# Reshaping a minibinder against a YdhG-like protein, swap by swap

A tryptophan stands out on the target, a YdhG-like domain-containing protein from an Actinomycetes bacterium. Both helices of a 70-residue minibinder meet its broad ring. All structures and binding effects here are computed, not measured.

Target sequence: MARQPLEDFLATKDQSIHALIVTLDKAILKGAPDVDTAIKWKQYMYSFDSKWMSPICCIDTTKKGIALRFMSADLMADPLEVFRFGASGMGTWDIPFDSKIKAADITRYVKDAVAVHKTKS

Starting binder: RRRRRRIRRIIRILRRVVRILLRIMEAIADSIDEDESDEETIDLIFLLLMIVQRISRIADRIRRRARRRR

The binder's first helix lies against that tryptophan, target W41. Its connecting loop runs past target K42 and the stretch from D60 to K63, while its second helix reaches target M53, R69, M71 and S88. Each trial modifies the working design, the best so far, and is compared with it.

## Trial 1: D30E and D43N

Binder D30, in the first helix, grazes target K42. D43, in the second, rests on target G86 and A87 and hydrogen-bonds to A87 and S88.

In the modelled complex, this variant binds about as favorably as the working design, which stays. E30 still grazes K42, while N43 loses the hydrogen bonds. New contacts along the binder's loop may compensate.

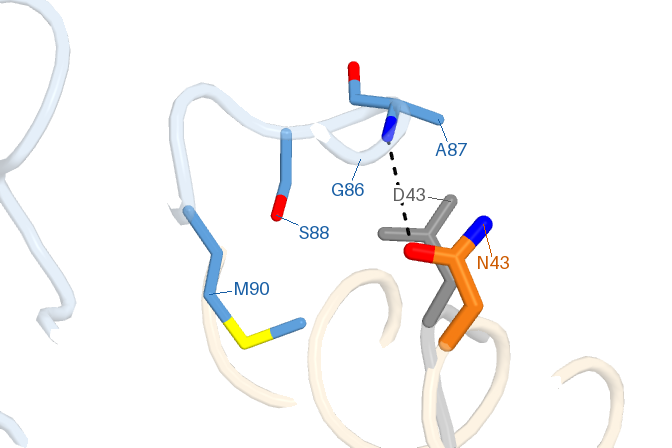
D43N, with the old side chain gray, the new one orange, and target G86, A87, S88 and M90 blue. The close-ups each come from a single predicted structure, whose polar contacts are dashed; the description keeps to bonds found in a majority of the models.

## Trial 2: E34D and I42V

Loop residue E34 forms a salt bridge with target K42, and I42 in the second helix leans on target R69. Each swap removes one carbon.

For binding, the pair is predicted to be beneficial, and both swaps enter the working design. D34 keeps the salt bridge, meets target T12 and gains a backbone hydrogen bond to K13. V42 still touches R69, and binder D35 and S37 add backbone bonds to target T61. The loop seems better seated, though neither swap can be credited alone.

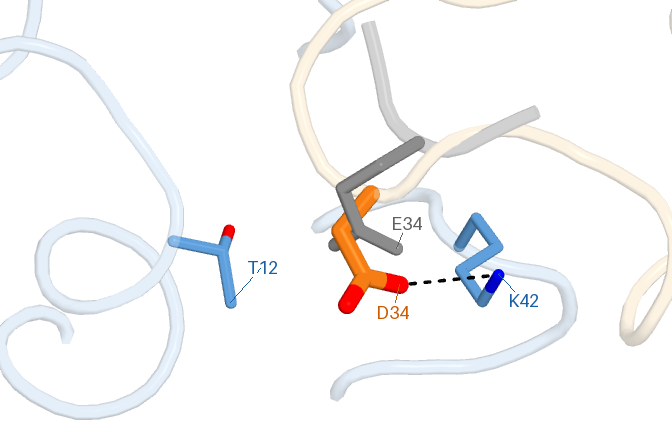
E34D beside target T12 and K42.

## Trial 3: D34G

Glycine removes the side chain of binder D34, which engages target T12, K13 and K42.

Our calculations indicate that D34G is roughly neutral toward complex formation, so D34 stays. G34 trades those contacts for a backbone hydrogen bond to K42, suggesting that the salt bridge is dispensable.

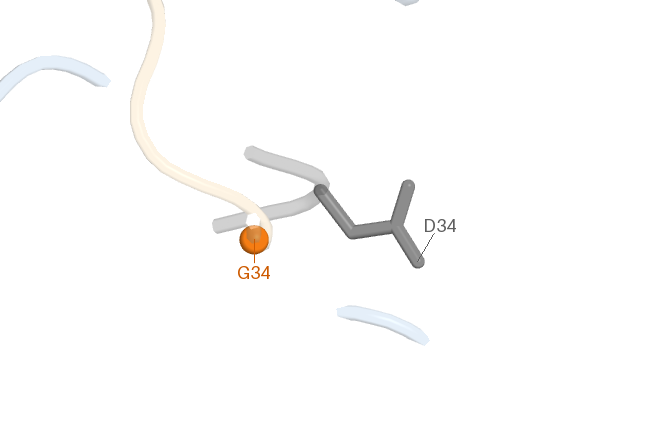
D34G, with the old binder overlaid on the new pose and no target residue near enough to draw.

## Trial 4: L49V

Binder L49, in the second helix, sits among target W41, M53 and M71.

The computed call on L49V is no real difference, and leucine stays. Valine loses M71 but retains W41 and M53, while binder M25 picks up M53. A smaller nonpolar group apparently covers enough of this greasy patch.

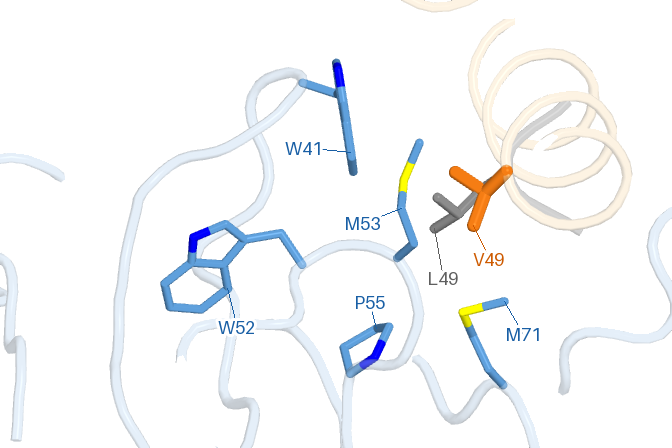
L49V among target W41, W52, M53, P55 and M71.

## Trial 5: D35E

Binder D35 holds target T61 through a backbone hydrogen bond. This loop swap lengthens the side chain and keeps its charge.

The prediction is that D35E strengthens binding, and it joins the working design. E35 keeps the same bond, while binder S37 gives up a hydrogen bond to the T61 backbone. The contacts do not explain the gain.

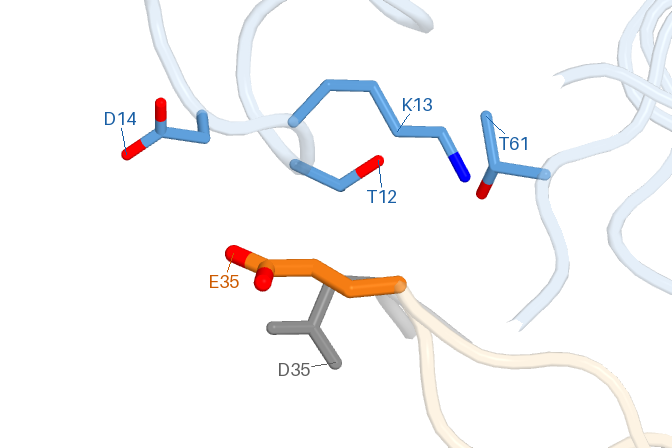
D35E near target T12, K13, D14 and T61.

## Trial 6: M50G

In the working design, M50 of the second helix only brushes target S88.

The modelled M50G variant binds about as favorably as the working design and is set aside. Glycine makes no lasting target contact, so methionine probably adds little here.

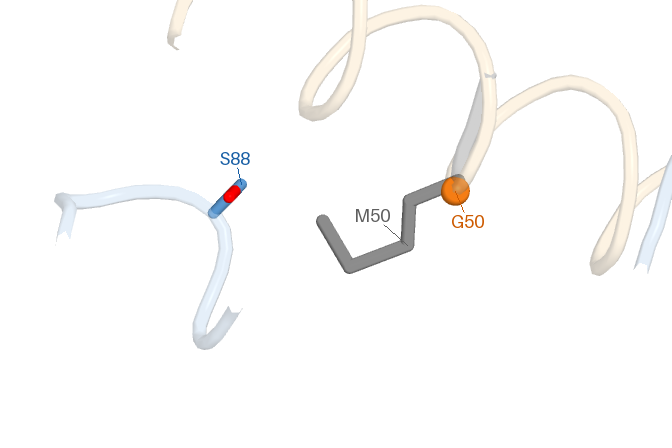
M50G beside target S88.

## Trial 7: E26I

Binder E26, in the first helix, hydrogen-bonds to target W41.

For binding, E26I is predicted to be harmful, and it is dropped. Isoleucine only skims W41, and binder F46 loses touch with target M45 and M71. A branched, nonpolar side chain cannot accept a hydrogen bond and may also shift how the helices sit on the target.

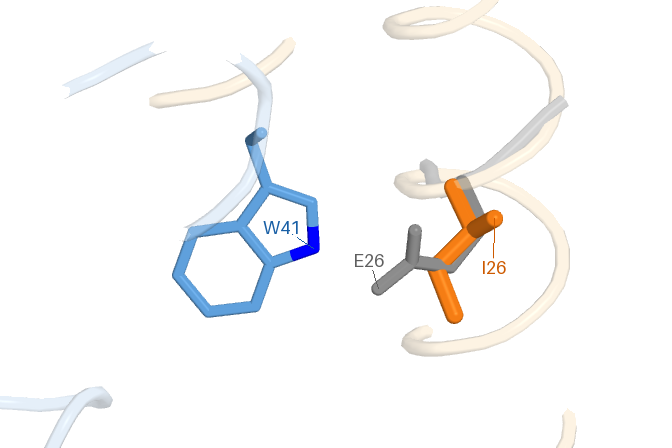
E26I beside target W41.

## Trial 8: I32D and S37Q

In the binder's loop, I32 lies against target K42 and makes a backbone hydrogen bond to it. S37 hydrogen-bonds to target D60 and pairs backbone to backbone with T61.

Our calculations indicate that these swaps strongly disfavor complex formation, so neither is kept. D32 retains only the backbone bond. Q37 leaves D60 and T61 for target W41 and K42, and binder D34 loses its hold on T12, K13 and K42. The loop appears displaced, but either swap could be responsible.

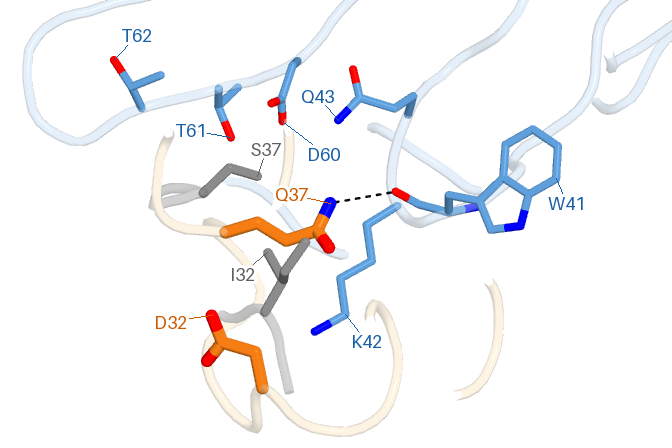
S37Q and I32D with target W41, K42, Q43, D60, T61 and T62.

## Trial 9: D43N

This time D43N comes alone, removing the charge from the binder residue that meets target G86, A87 and S88.

The computed call is about even, and D43 stays. N43 makes only glancing contact with G86, A87 and M90. Binder E26 also loses its bond to W41, and L47 its contact with S88, so none of these links appears essential.

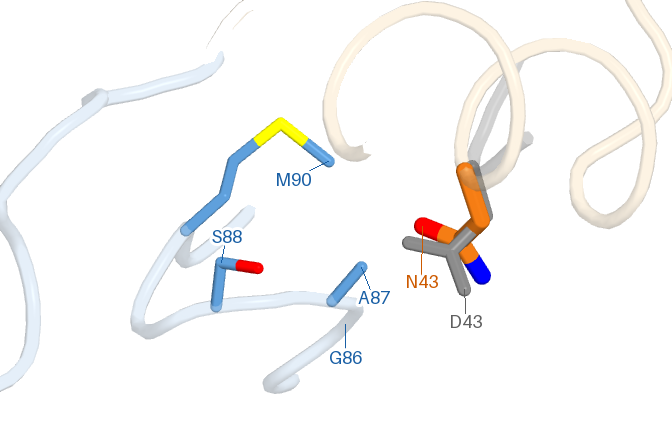
D43N near target G86, A87, S88 and M90.

## Trial 10: V52Q

Binder V52, in the second helix, rests against target M53.

V52Q is expected to weaken binding, so valine remains. Glutamine still reaches M53, but its polar amide is probably a poorer partner for methionine. A contact can persist while its chemistry deteriorates.

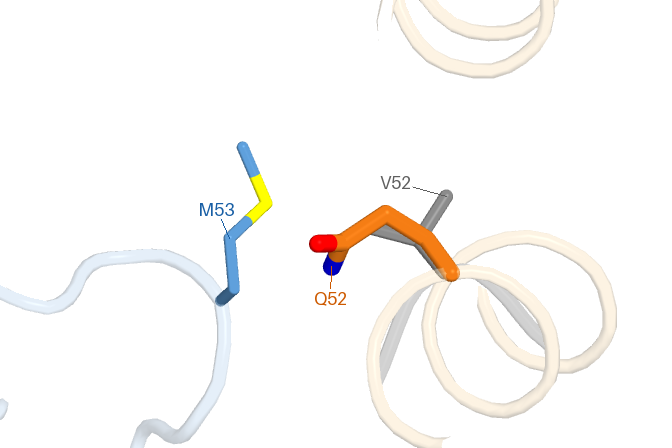
V52Q beside target M53.

## Trial 11: L47S and L49H

Two leucines of the second helix become polar. L47 touches target S88, and L49 meets W41, M53 and M71.

In the modelled complex, this variant binds far less favorably than the working design and is discarded. S47 hardly reaches S88, although H49 keeps the leucine's partners. Binder A29 loses its backbone bond to target K42, and D34 leaves T12. Shedding so much nonpolar surface may unsettle the helix, but this trial cannot separate the swaps.

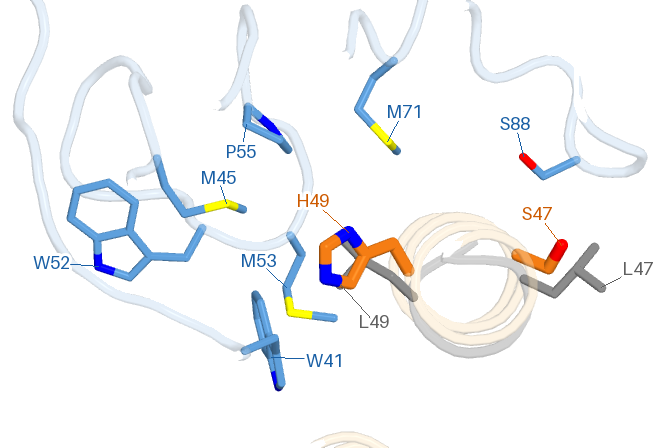
L49H and L47S with target W41, M53, M71 and S88 among the residues drawn.

## Trial 12: L22F and E36Q

Binder L22, in the first helix, contacts target W41, while loop residue E36 lies along target K63.

For binding, the pair is predicted to be inconsequential, and it is not carried forward. F22 extends to target M53 and Q36 to T62, while binder E26 loses its bond to W41. Touching more of the target need not improve a design.

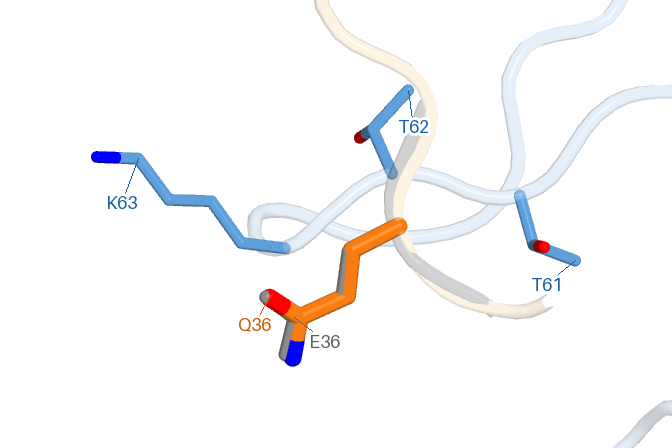
E36Q near target T61, T62 and K63.

## Trial 13: D43N and F46V

Binder D43 meets target G86, A87 and S88. A helical turn away, F46 nestles among target Q43, M45, C58, R69, M71 and M90.

Our calculations indicate that the pair strongly disfavors complex formation, and it is rejected. V46 touches M71, A87 and M90 but misses the rest of the pocket, while N43 bonds to the A87 backbone. Since D43N alone is neutral, F46V is the likely cause: valine seems too small to replace the aromatic ring.

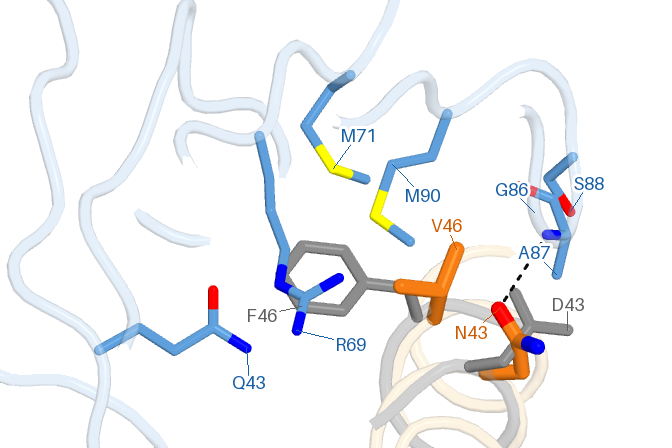
F46V and D43N with target Q43, R69, M71, G86, A87, S88 and M90.

## Trial 14: E36Q

Now alone, E36Q neutralizes the binder loop residue next to target K63.

The computed call is no appreciable change, so E36 stays. Q36 keeps K63 and adds T62. The negative charge seems unnecessary despite the neighboring lysine.

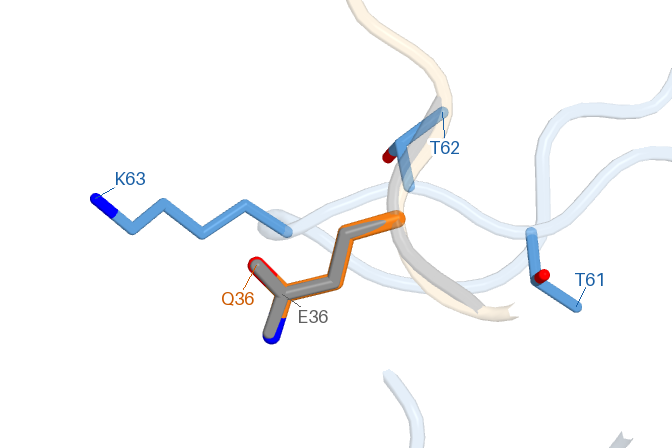
E36Q alongside target T61, T62 and K63.

## Trial 15: A29V

Binder A29, in the first helix, sits against target W41 and makes a backbone hydrogen bond to K42.

The prediction is that A29V greatly weakens binding, and alanine stays. Valine touches both residues but loses the hydrogen bond, and binder D34 exchanges its usual contacts for a backbone bond to K42. The extra bulk probably crowds a tight junction and pushes the loop out of place.

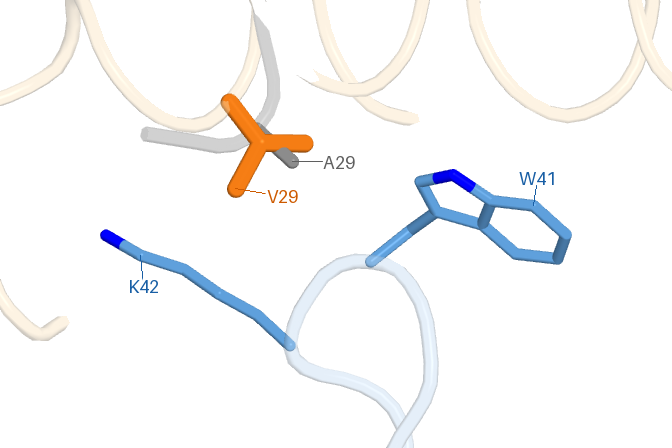
A29V beside target W41 and K42.

## Trial 16: S37K

Binder S37 bonds to target D60 and the T61 backbone. Lysine offers D60 an opposite charge.

The modelled S37K variant binds less favorably than the working design and is dropped. K37 does form a salt bridge with D60 and bonds to the T61 backbone, but the backbone pairing goes. Binder I32 no longer lies against K42, and D34 leaves T12 and K13. Fitting a long side chain here probably costs more than the salt bridge returns.

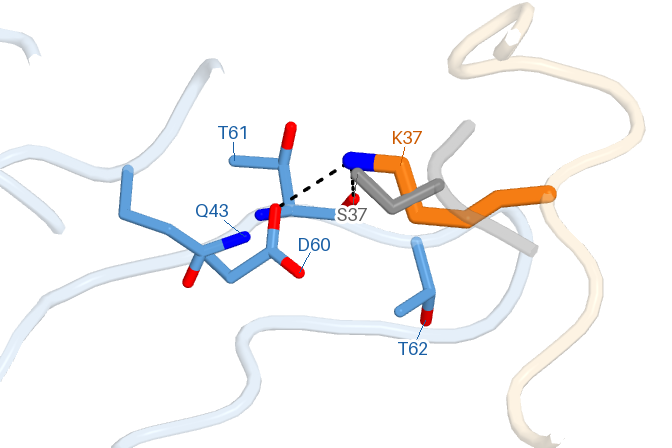
S37K with target Q43, D60, T61 and T62.

## Trial 17: V52L

Binder V52, which contacts target M53, becomes larger while staying nonpolar.

For binding, V52L is predicted to matter little, and valine is retained. Leucine keeps the M53 contact, though binder F46 loses target M45. Alongside V52Q, this suggests that nonpolar character counts for more than exact size.

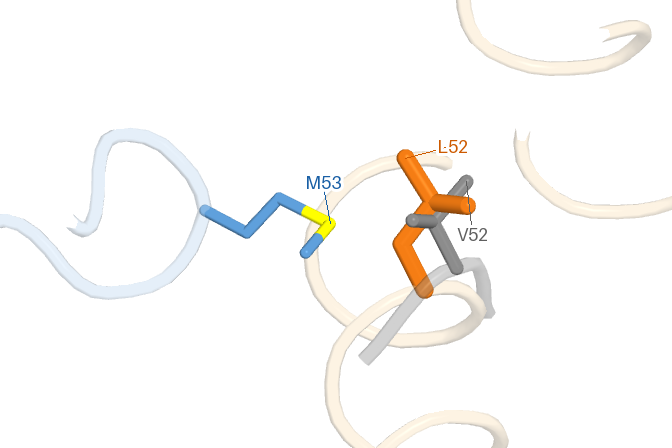
V52L beside target M53.

## Trial 18: I32M and L49H

Binder I32 lies against target K42 and bonds to it through the backbone. L49 meets target W41, M53 and M71.

Our calculations indicate that the pair is about neutral toward complex formation, leaving the working design unchanged. M32 keeps the backbone bond. H49 contacts W41, M53 and P55 and hydrogen-bonds to the backbone of target W52, perhaps offsetting contacts lost by binder D43, F46 and Q53. Histidine can therefore fit here, which points to L47S, or the combination, as the trouble in trial 11.

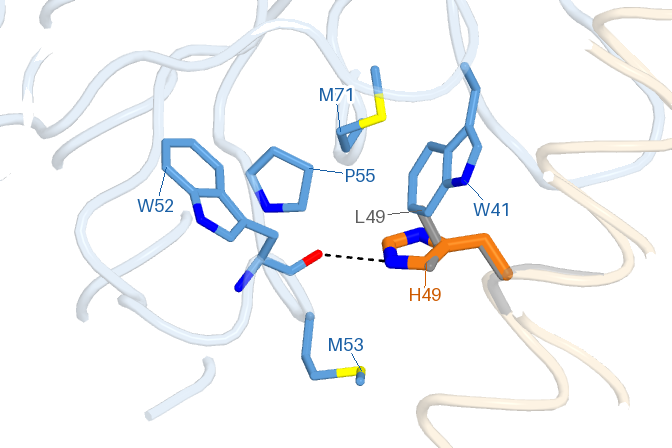
L49H among target W41, W52, M53, P55 and M71.

## The resulting design: E34D, D35E and I42V

The best design overall emerges from trial 5. It is predicted to bind far better than the start, and its modelled interface is a confident one.

Final binder: RRRRRRIRRIIRILRRVVRILLRIMEAIADSIDDEESDEETVDLIFLLLMIVQRISRIADRIRRRARRRR

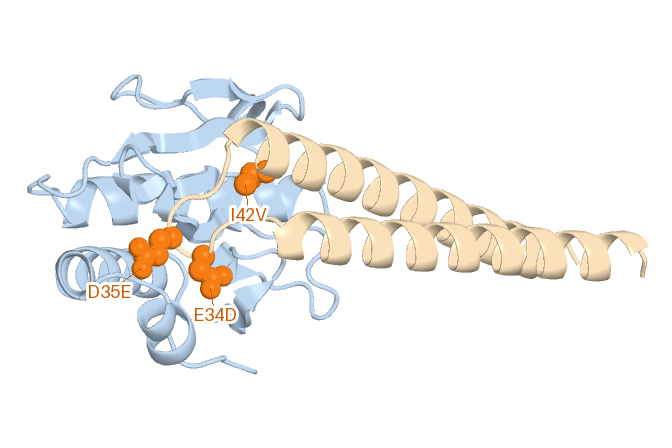
The whole final complex, with the target pale blue, the binder pale orange and the changed side chains as orange spheres.

## What this target wants

The predictions favor a nonpolar core, with a large aromatic residue at binder position 46 filling the pocket around target M45, M71 and M90. Binder L22, M25, A29, I45 and L49 surround target W41, where alanine is strongly preferred to valine at 29, and glutamate does better than isoleucine at 26. Position 52 suits valine or leucine against target M53.

In the loop, they favor a small serine at 37 facing target D60 and T61, glutamate at 35, and aspartate at 34 together with valine at helix position 42. Binder E39 forms salt bridges with target R69 and R84, and Q53 bonds to target S54, though neither is tested. Binder positions 34, 36, 43, 49 and 50 each tolerate some change.

The predictions argue against shrinking 46, enlarging 29 or 37, placing a polar amide at 52, and making 47 and 49 polar together. A new salt bridge is unlikely to help if it unseats the loop.